The target is an ATP/GTP-binding protein from Streptomyces: MCPLAAAGAAAAGALAGGPQTFWAETAPVATVDPAQLAQEALDKMTLRGPDIGITPRPGGKGVVGMPVWMWTTKSAETYGPNSASASAGGVTVTATARVKRIVWSMGDGASVTCTTAGTPYKTSYGKRNSPDCGHRYSKPSSTEPGGRFHVSATSTWQVDWEVDGGGESGELSETRTSDVDINVAEVQVLN

The starting design is a minibinder of 92 residues: MDEKKVEKKIKKVFREELKKFGFIPEDDDEENEELTPHVKFEEDGVTISLPEGHLAGALKTITEKHLPEAFPFIEDGNFIIEISKEDAEKLL

Modelled complex:
């Protein structure tokens, strides 16, 4: 028994097996880091901030006290799911990204956290509040520098990754921001 | 829904209220584009629009009085009112 052989034989064993069984697979193979592959997979994705929908539309003016609806279109790039893979050294990591929440800074000092994509406004809703992602302004935007509310929507993307075939897994987090300016006017009723 | 009937009623309501506010003379029977709402029937609702000009306060008052479920806003110099077909039909 070859005391140096520890096991197996690279030299084809029983015939003329020699101490050359220490072949390179016990040598330091460049170890693939699954977390690094997860980052590479993430870097292949196009993850964007929300594709902002809002009432009033950016070219219009809202009326103080009327409901504001906020939403994003749901695509792989704006809300998810979005997915990519990276491979090295026979290891493949697949990552899947989804928006976990969107935080809307409304420009009047308020922030609204939405855990959905929001509901797109439709004419038939009239003055109803958004069921899941909304706001109301109590002041006209003329009170702001530049005469507009600066609305900022920041998506938090949760990225779950796993090694194909099982084993190691983990999570990454990314943020993306989109902005829009809106006008809101005070309109006094007549008696 | 009878769209022509609803449109005619909307135009009548706005014209009569604008006469009460003094924007249209009481004996005027001429249609003025700037004082006559445009009514658009869409799949999911009704959009009523009129140039806002000096009328925004009156138009908001008319909306609150006659179309209390409607959503008013301003776009491209127009006062715009969005409402469901069901709620617009209540004018009849």
């Amino acid at each position: 028994m070859c005391p140096l052989a520890a096991a197996g034989a690279a030299a084809a064993g029983a015939l003329a097996g020699g101490p050359q069984t220490f072949w390179a697979e016990t040598a330091p193979v460049a170890t693939v880091d699954p977390a690094q592959l997860a980052q590479e997979a993430l870097d292949k994705m196009t993850l964007r901030g929300p594709d902002i929908g809002i009432t009033p539309r950016p070219g219009g003016k809202g009326v103080v006290g009327m409901p504001v609806w906020m939403w994003t279109t749901k695509s792989a790039e704006t809300y998810g799911p979005n997915s990519a893979s990276a491979s090295a050294g026979g290891v493949t990591v697949t990552a899947t990204a989804r928006v976990k929440r969107i935080v809307w800074s409304m420009g009047d000092g308020a922030s609204v956290t939405c855990t959905t994509a929001g509901t797109p406004y439709k004419t038939s809703y009239g003055k109803r509040n958004s069921p899941d992602c909304g706001h109301r302004y109590s002041k006209p935007s003329s009170t702001e520098p530049g005469g507009r509310f600066h609305v900022s929507a920041t998506s938090t993307w949760q990225v779950d990754w796993e090694v194909d075939g099982g084993g190691e897994s983990g999570e990454l987090s990314e943020t993306r921001t989109s902005d829009v300016d809106i006008n809101v006017a005070e309109v006094q009723v007549l008696n | 829904m009878d769209e022509k009937k609803v449109e005619k009623k909307i135009k009548k309501v706005f014209r009569e209220e604008l006469k009460k506010f003094g924007f249209i003379p009481e004996d005027d029977d001429e249609e003025n584009e700037e004082l006559t709402p445009h009514v658009k029937f869409e799949e999911d609702g009704v959009t009523i629009s009129l140039p806002e000009g000096h009328l925004a306060g009156a138009l908001k008052t008319i909306t609150e009085k006659h179309l209390p479920e409607a959503f008013p806003f301003i776009e491209d110099g127009n006062f715009i009112i969005e409402i469901s077909k069901e709620d617009a039909e209540k004018l009849l």

The site consists largely of target loops. In the starting complex, binder F71 lies against target M66, P67, Y121, G126 and K127, while binder I74 pairs its backbone with target K61. The binder's second helix meets a nonpolar patch of target V63, V187, V189 and L190, and its fourth strand meets the more polar target T123 and S124. All structures and binding effects described here are computed, not measured.

## I83G and S84A

What happens when I83G and S84A trim two neighboring side chains in the binder's fourth strand? The variant ranks higher than the start and becomes the running best. I83 only grazes target T123, whereas G83 forms a backbone-to-backbone hydrogen bond with it. A84 rests against target S124, as the serine does. Binder D44 also gains a salt bridge to target K122, plus a hydrogen bond and packing with S124. Smaller residues may let the chains approach more closely, though neither mutation can be credited alone.

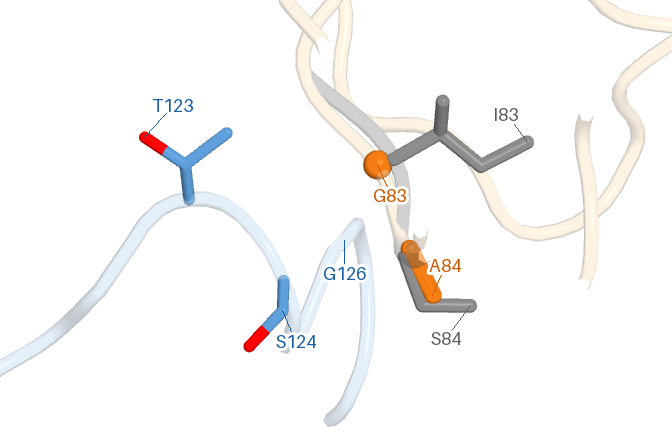
I83G and S84A near target T123, S124 and G126, with old side chains in gray, new ones in orange and target residues in blue. Here and below, any dashes link polar atoms that lie close in one sampled model; only those that persist from model to model count as bonds in the text.

## E42M and E82W

How does the binder fare when E42M and E82W exchange two acids for hydrophobic residues? It scores far below the running best, and both mutations are dropped. Loop residue E42 only brushes target T123, but E82, in the fourth strand, lies against T123 and forms a salt bridge with target R57. The variant cannot be placed reliably on the target, so there are no new contacts to show which change is responsible.

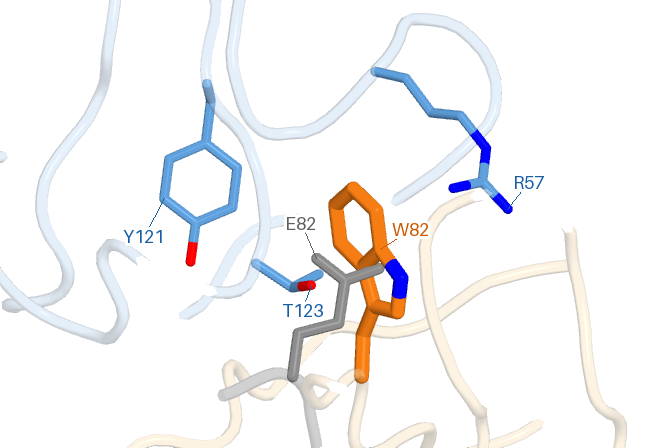
E82W beside target R57, Y121 and T123.

## P68V

What does P68V do in a binder loop? Computed binding goes down sharply, so proline stays. The backbone of P68 hydrogen-bonds to target K127, and with valine no dependable bound arrangement emerges. Proline's ring restricts backbone rotation, which may hold this loop in shape for the contact.

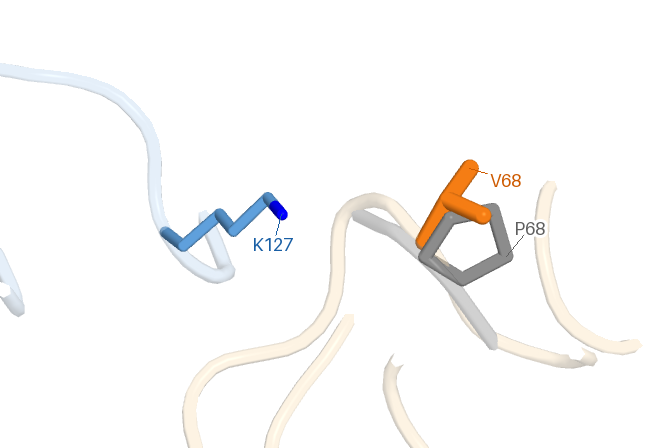
P68V next to target K127.

## T61M and A84N

Where does a variant with T61M in the second helix and A84N in the fourth strand rank? It ranks far lower and is discarded. In the running best, T61 hydrogen-bonds to the backbone of target L190 and A84 sits against target S124. The variant's position on the target is uncertain. Methionine lacks threonine's hydroxyl and asparagine needs more room than alanine, so either or both could be at fault.

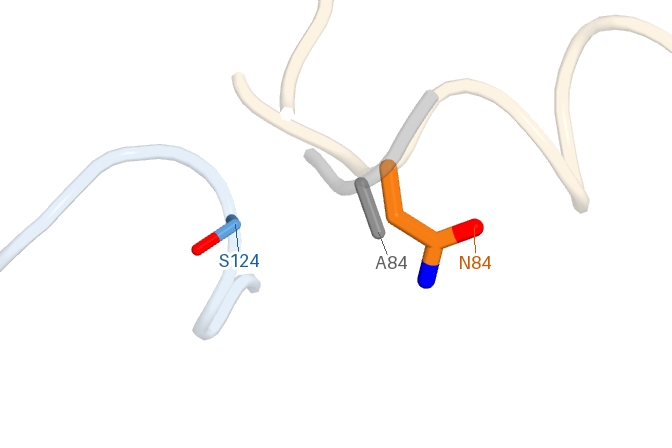
A84N alongside target S124.

## F73M

What is the effect of F73M in the third strand? It is predicted to destabilize the complex, and F73 is retained. The phenylalanine leans on target R57, whereas methionine makes only glancing contact with target R57, K61 and V63. A flexible chain may offer a less settled packing surface than the ring does here.

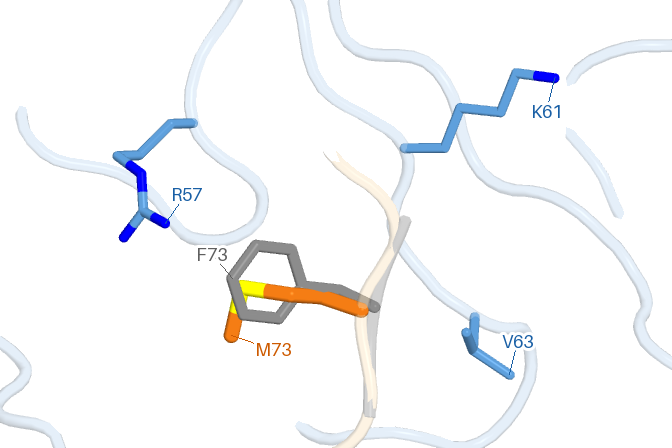
F73M among target R57, K61 and V63.

## A56F

How does the second helix respond to an added ring, A56F? The variant ranks far worse and is set aside. A56 just reaches target V187, and the phenylalanine version yields no trustworthy complex. A light contact need not mean spare room, and the ring may crowd either the interface or the binder's own fold.

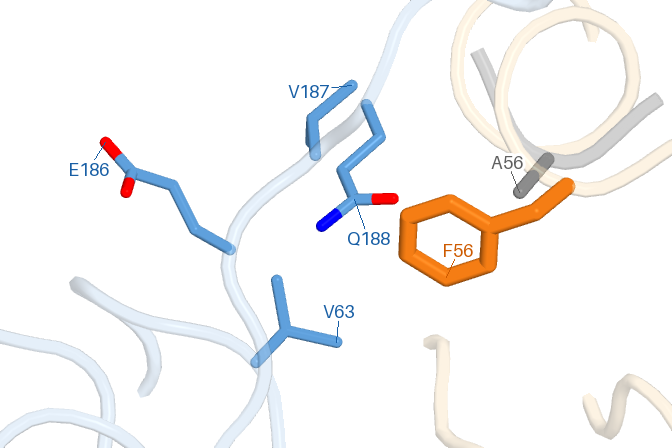
A56F with target V63, E186, V187 and Q188.

## E82Q

What follows when E82Q removes a charge from the fourth strand? Computed binding goes up by a large margin, making this the running best. E82 forms a salt bridge with target R57 and lies against target T123. Q82 gives up the salt bridge, keeps the packing and adds a hydrogen bond to T123, while binder E42 gains its own hydrogen bond to that threonine. Glutamine has nearly the shape of glutamate but can donate hydrogen bonds as well as accept them, which plausibly suits this uncharged polar spot.

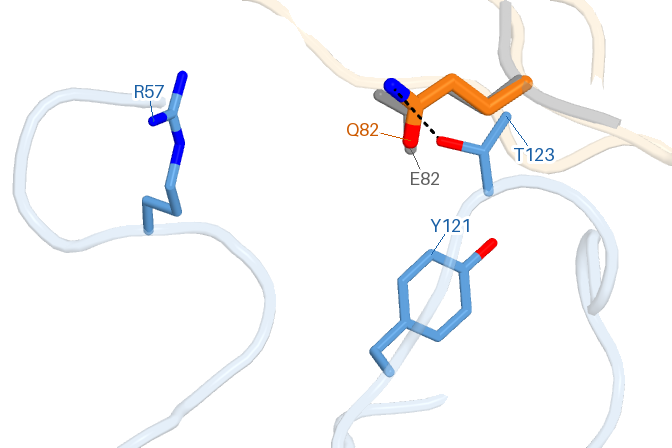
E82Q near target R57, Y121 and T123.

## G57A and K60F

What comes of making the second helix more hydrophobic with G57A and K60F? The variant ranks about level with the running best and is not adopted. G57 skims target V187 through L190, while A57 settles against L190. F60 keeps the lysine's contacts with target V63, V187 and V189 and adds target M66, but loses the hydrogen bond to the V187 backbone. Binder T61 gains packing with target V189 and L190, and binder E64 gains a salt bridge to target K127. The additions may only offset the loss, so more contacts need not mean stronger predicted binding.

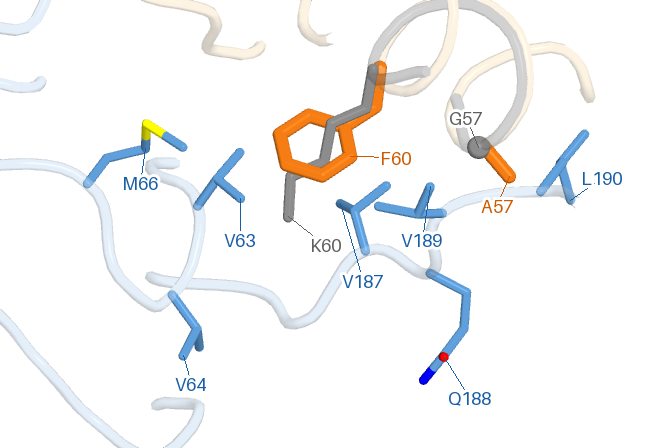
G57A and K60F facing target V63, V64, M66 and V187 through L190.

## F21M

Does F21M in the first helix alter the ranking? It hardly does, and F21 stays. The ring rests on target L190, which methionine only brushes, and binder A84 also loses its packing with target S124. These contacts appear to contribute little in this design.

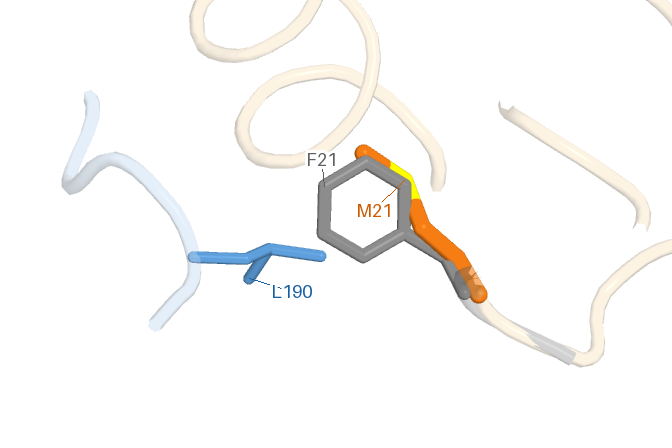
F21M beside target L190.

## P25D

What happens when P25D puts an acid in place of a loop proline? Computed binding is essentially unchanged, and the mutation is not kept. Neither residue has a persistent contact with the target. Unlike P68, this proline lies outside the interface, which may explain the tolerance.

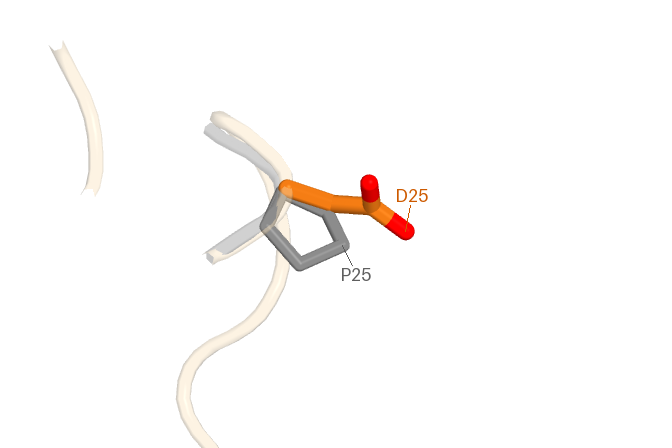
P25D, with no target residue near enough to be drawn.

## F71E

How does F71E in the third strand affect the complex? It is predicted to destabilize it severely, so F71 remains. The ring nestles among target M66, P67, Y121, G126 and K127, whereas the glutamate variant has no credible docked position. The likely cost is both the loss of broad packing and the placement of a charge in largely nonpolar surroundings.

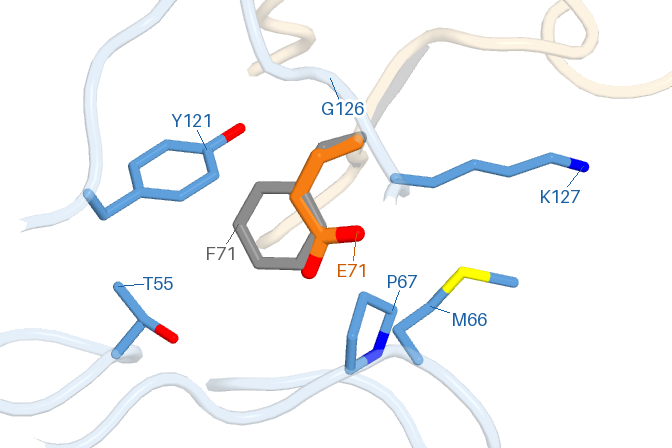
F71E amid target T55, M66, P67, Y121, G126 and K127.

## F23S

What does replacing a loop ring with a small polar side chain, F23S, achieve? The variant scores about even with the running best, which stands. F23 has only a faint contact with target L190, and serine has no lasting contact at all, so there seems to be little to lose.

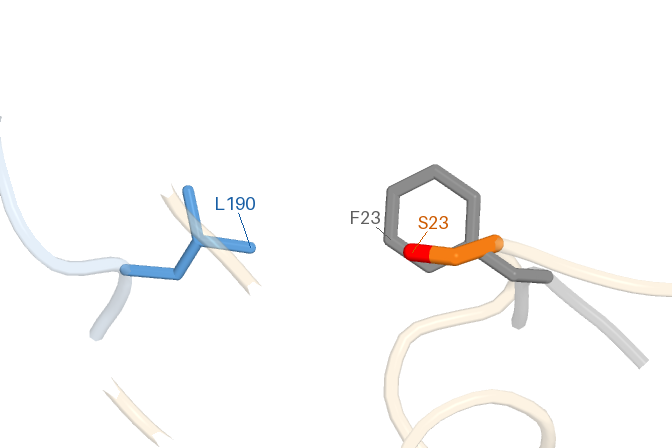
F23S near target L190.

## A56M

How does a flexible side chain, A56M, fare in the second helix? It scores below the running best, and alanine is kept. Both residues touch target V187 only lightly, so the contacts do not explain the drop. Together with the larger loss for A56F, it suggests that this position has little room for bulk.

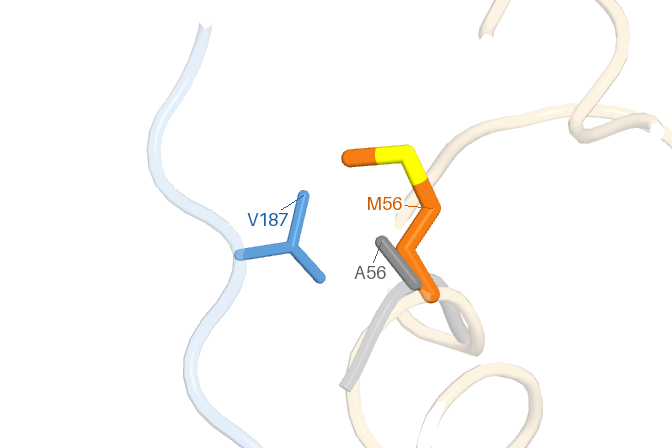
A56M next to target V187.

## P72M

What is the result of P72M in the third strand? It is predicted to stabilize the complex and joins the running best. Proline and methionine both lie against target M66, so no new partner accounts for the gain. The longer side chain may fit that surface more closely, or the strand may benefit from losing proline's backbone constraint.

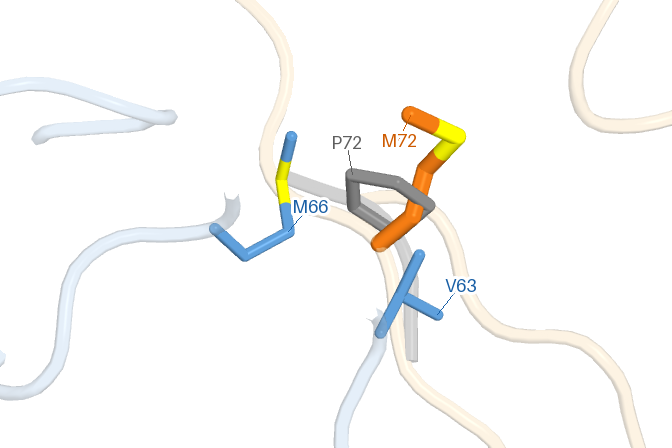
P72M with target V63 and M66.

## E69I and F71L

Where do E69I in a loop and F71L in the third strand leave the design? It ranks far lower, and neither is carried forward. E69 shares a backbone hydrogen bond with target K127, while I69 makes no consistent target contact. L71 still meets target P67, Y121 and G126 but lacks the ring's contacts with M66 and K127.

Contacts shift elsewhere too. Binder L55 and L59 now rest on target V187, but binder F21 loses its packing with target L190, and binder K60 loses both target V63 and its hydrogen bond to V187. Leucine may be too small to replace the ring, although its effect cannot be separated from that of E69I.

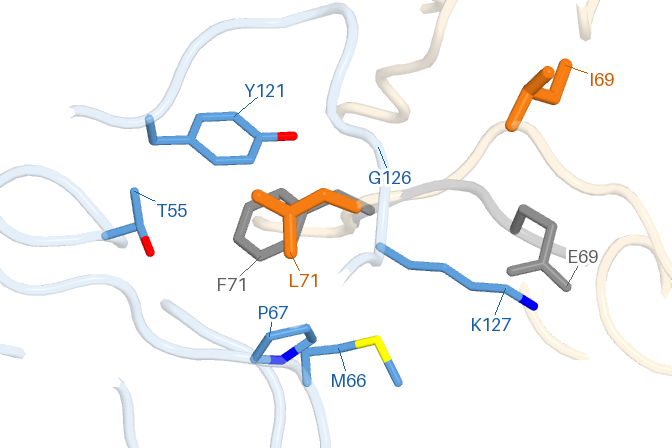
E69I and F71L near target T55, M66, P67, Y121, G126 and K127.

## T61S

What difference does T61S make by removing a methyl group from the second helix? Computed binding holds about steady, and T61 stays. Serine preserves the hydrogen bond to the backbone of target L190, suggesting that the hydroxyl matters more than the methyl. Binder F23 gains packing with L190 and binder G57 gains a backbone hydrogen bond to it, without a clear net benefit.

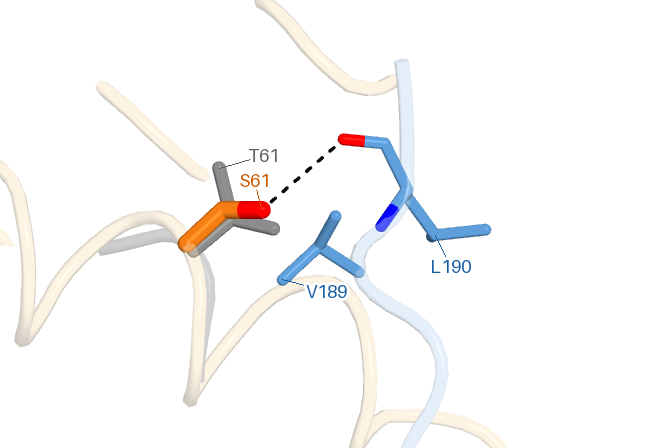
T61S beside target V189 and L190.

## F73I and E75D

How does a third strand carrying F73I and E75D compare? The variant roughly ties with the running best and is not taken up. In the running best, F73 now only skims target K61, G62 and V63, while I73 sits against target P56. D75 preserves the glutamate's salt bridge to target R57, and binder K60 loses its packing with target V63. The retained charge pair and an even trade in packing could explain the tie.

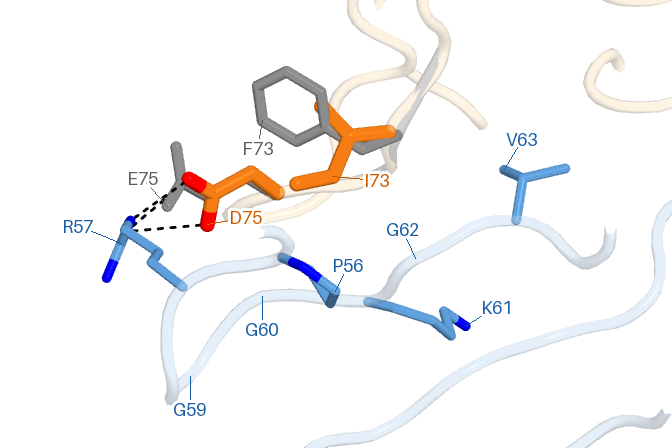
F73I and E75D along target P56, R57 and G59 through V63.

## The final design

The overall best carries P72M, E82Q, I83G and S84A. It ranks far higher than the start, and its interface is predicted with confidence.

Its sequence is: MDEKKVEKKIKKVFREELKKFGFIPEDDDEENEELTPHVKFEEDGVTISLPEGHLAGALKTITEKHLPEAFMFIEDGNFIIQGAKEDAEKLL

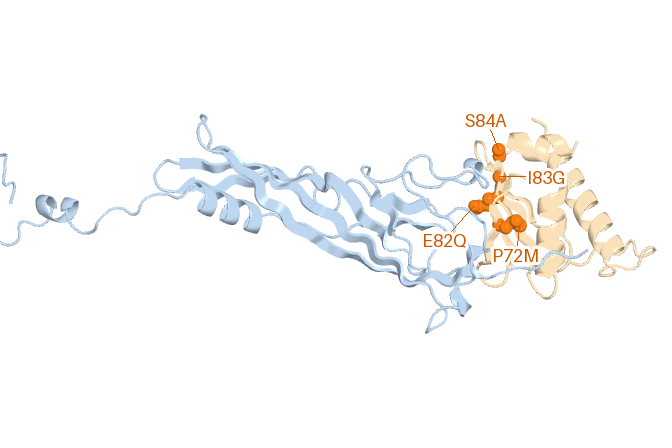
The whole final complex, with the target in pale blue, the binder in pale orange and side chains that differ from the start as orange spheres.

## What this target wants

The predictions favor an aromatic anchor at binder F71, set against target M66, P67 and Y121, with methionine beside it at position 72. Backbone hydrogen bonds flank this anchor, from binder P68 and E69 to target K127 and from binder I74 to target K61. An acid at binder position 75 pairs with target R57.

Around target K122, T123 and S124, they favor a close polar fit: neutral glutamine at binder position 82, small residues at 83 and 84, and hydrogen bonds from E42 and D44. At target V187 through L190, they favor a small residue at binder position 56, a side chain with ample nonpolar surface at 60 and probably a hydroxyl at 61. Binder positions 21, 23 and 25 tolerate the mutations tried.

The predictions argue against bulk at binder position 56, valine at 68, an acid at 71 and methionine at 73. They also disfavor E42M with E82W, T61M with A84N, and E69I with F71L, each judged only as a pair.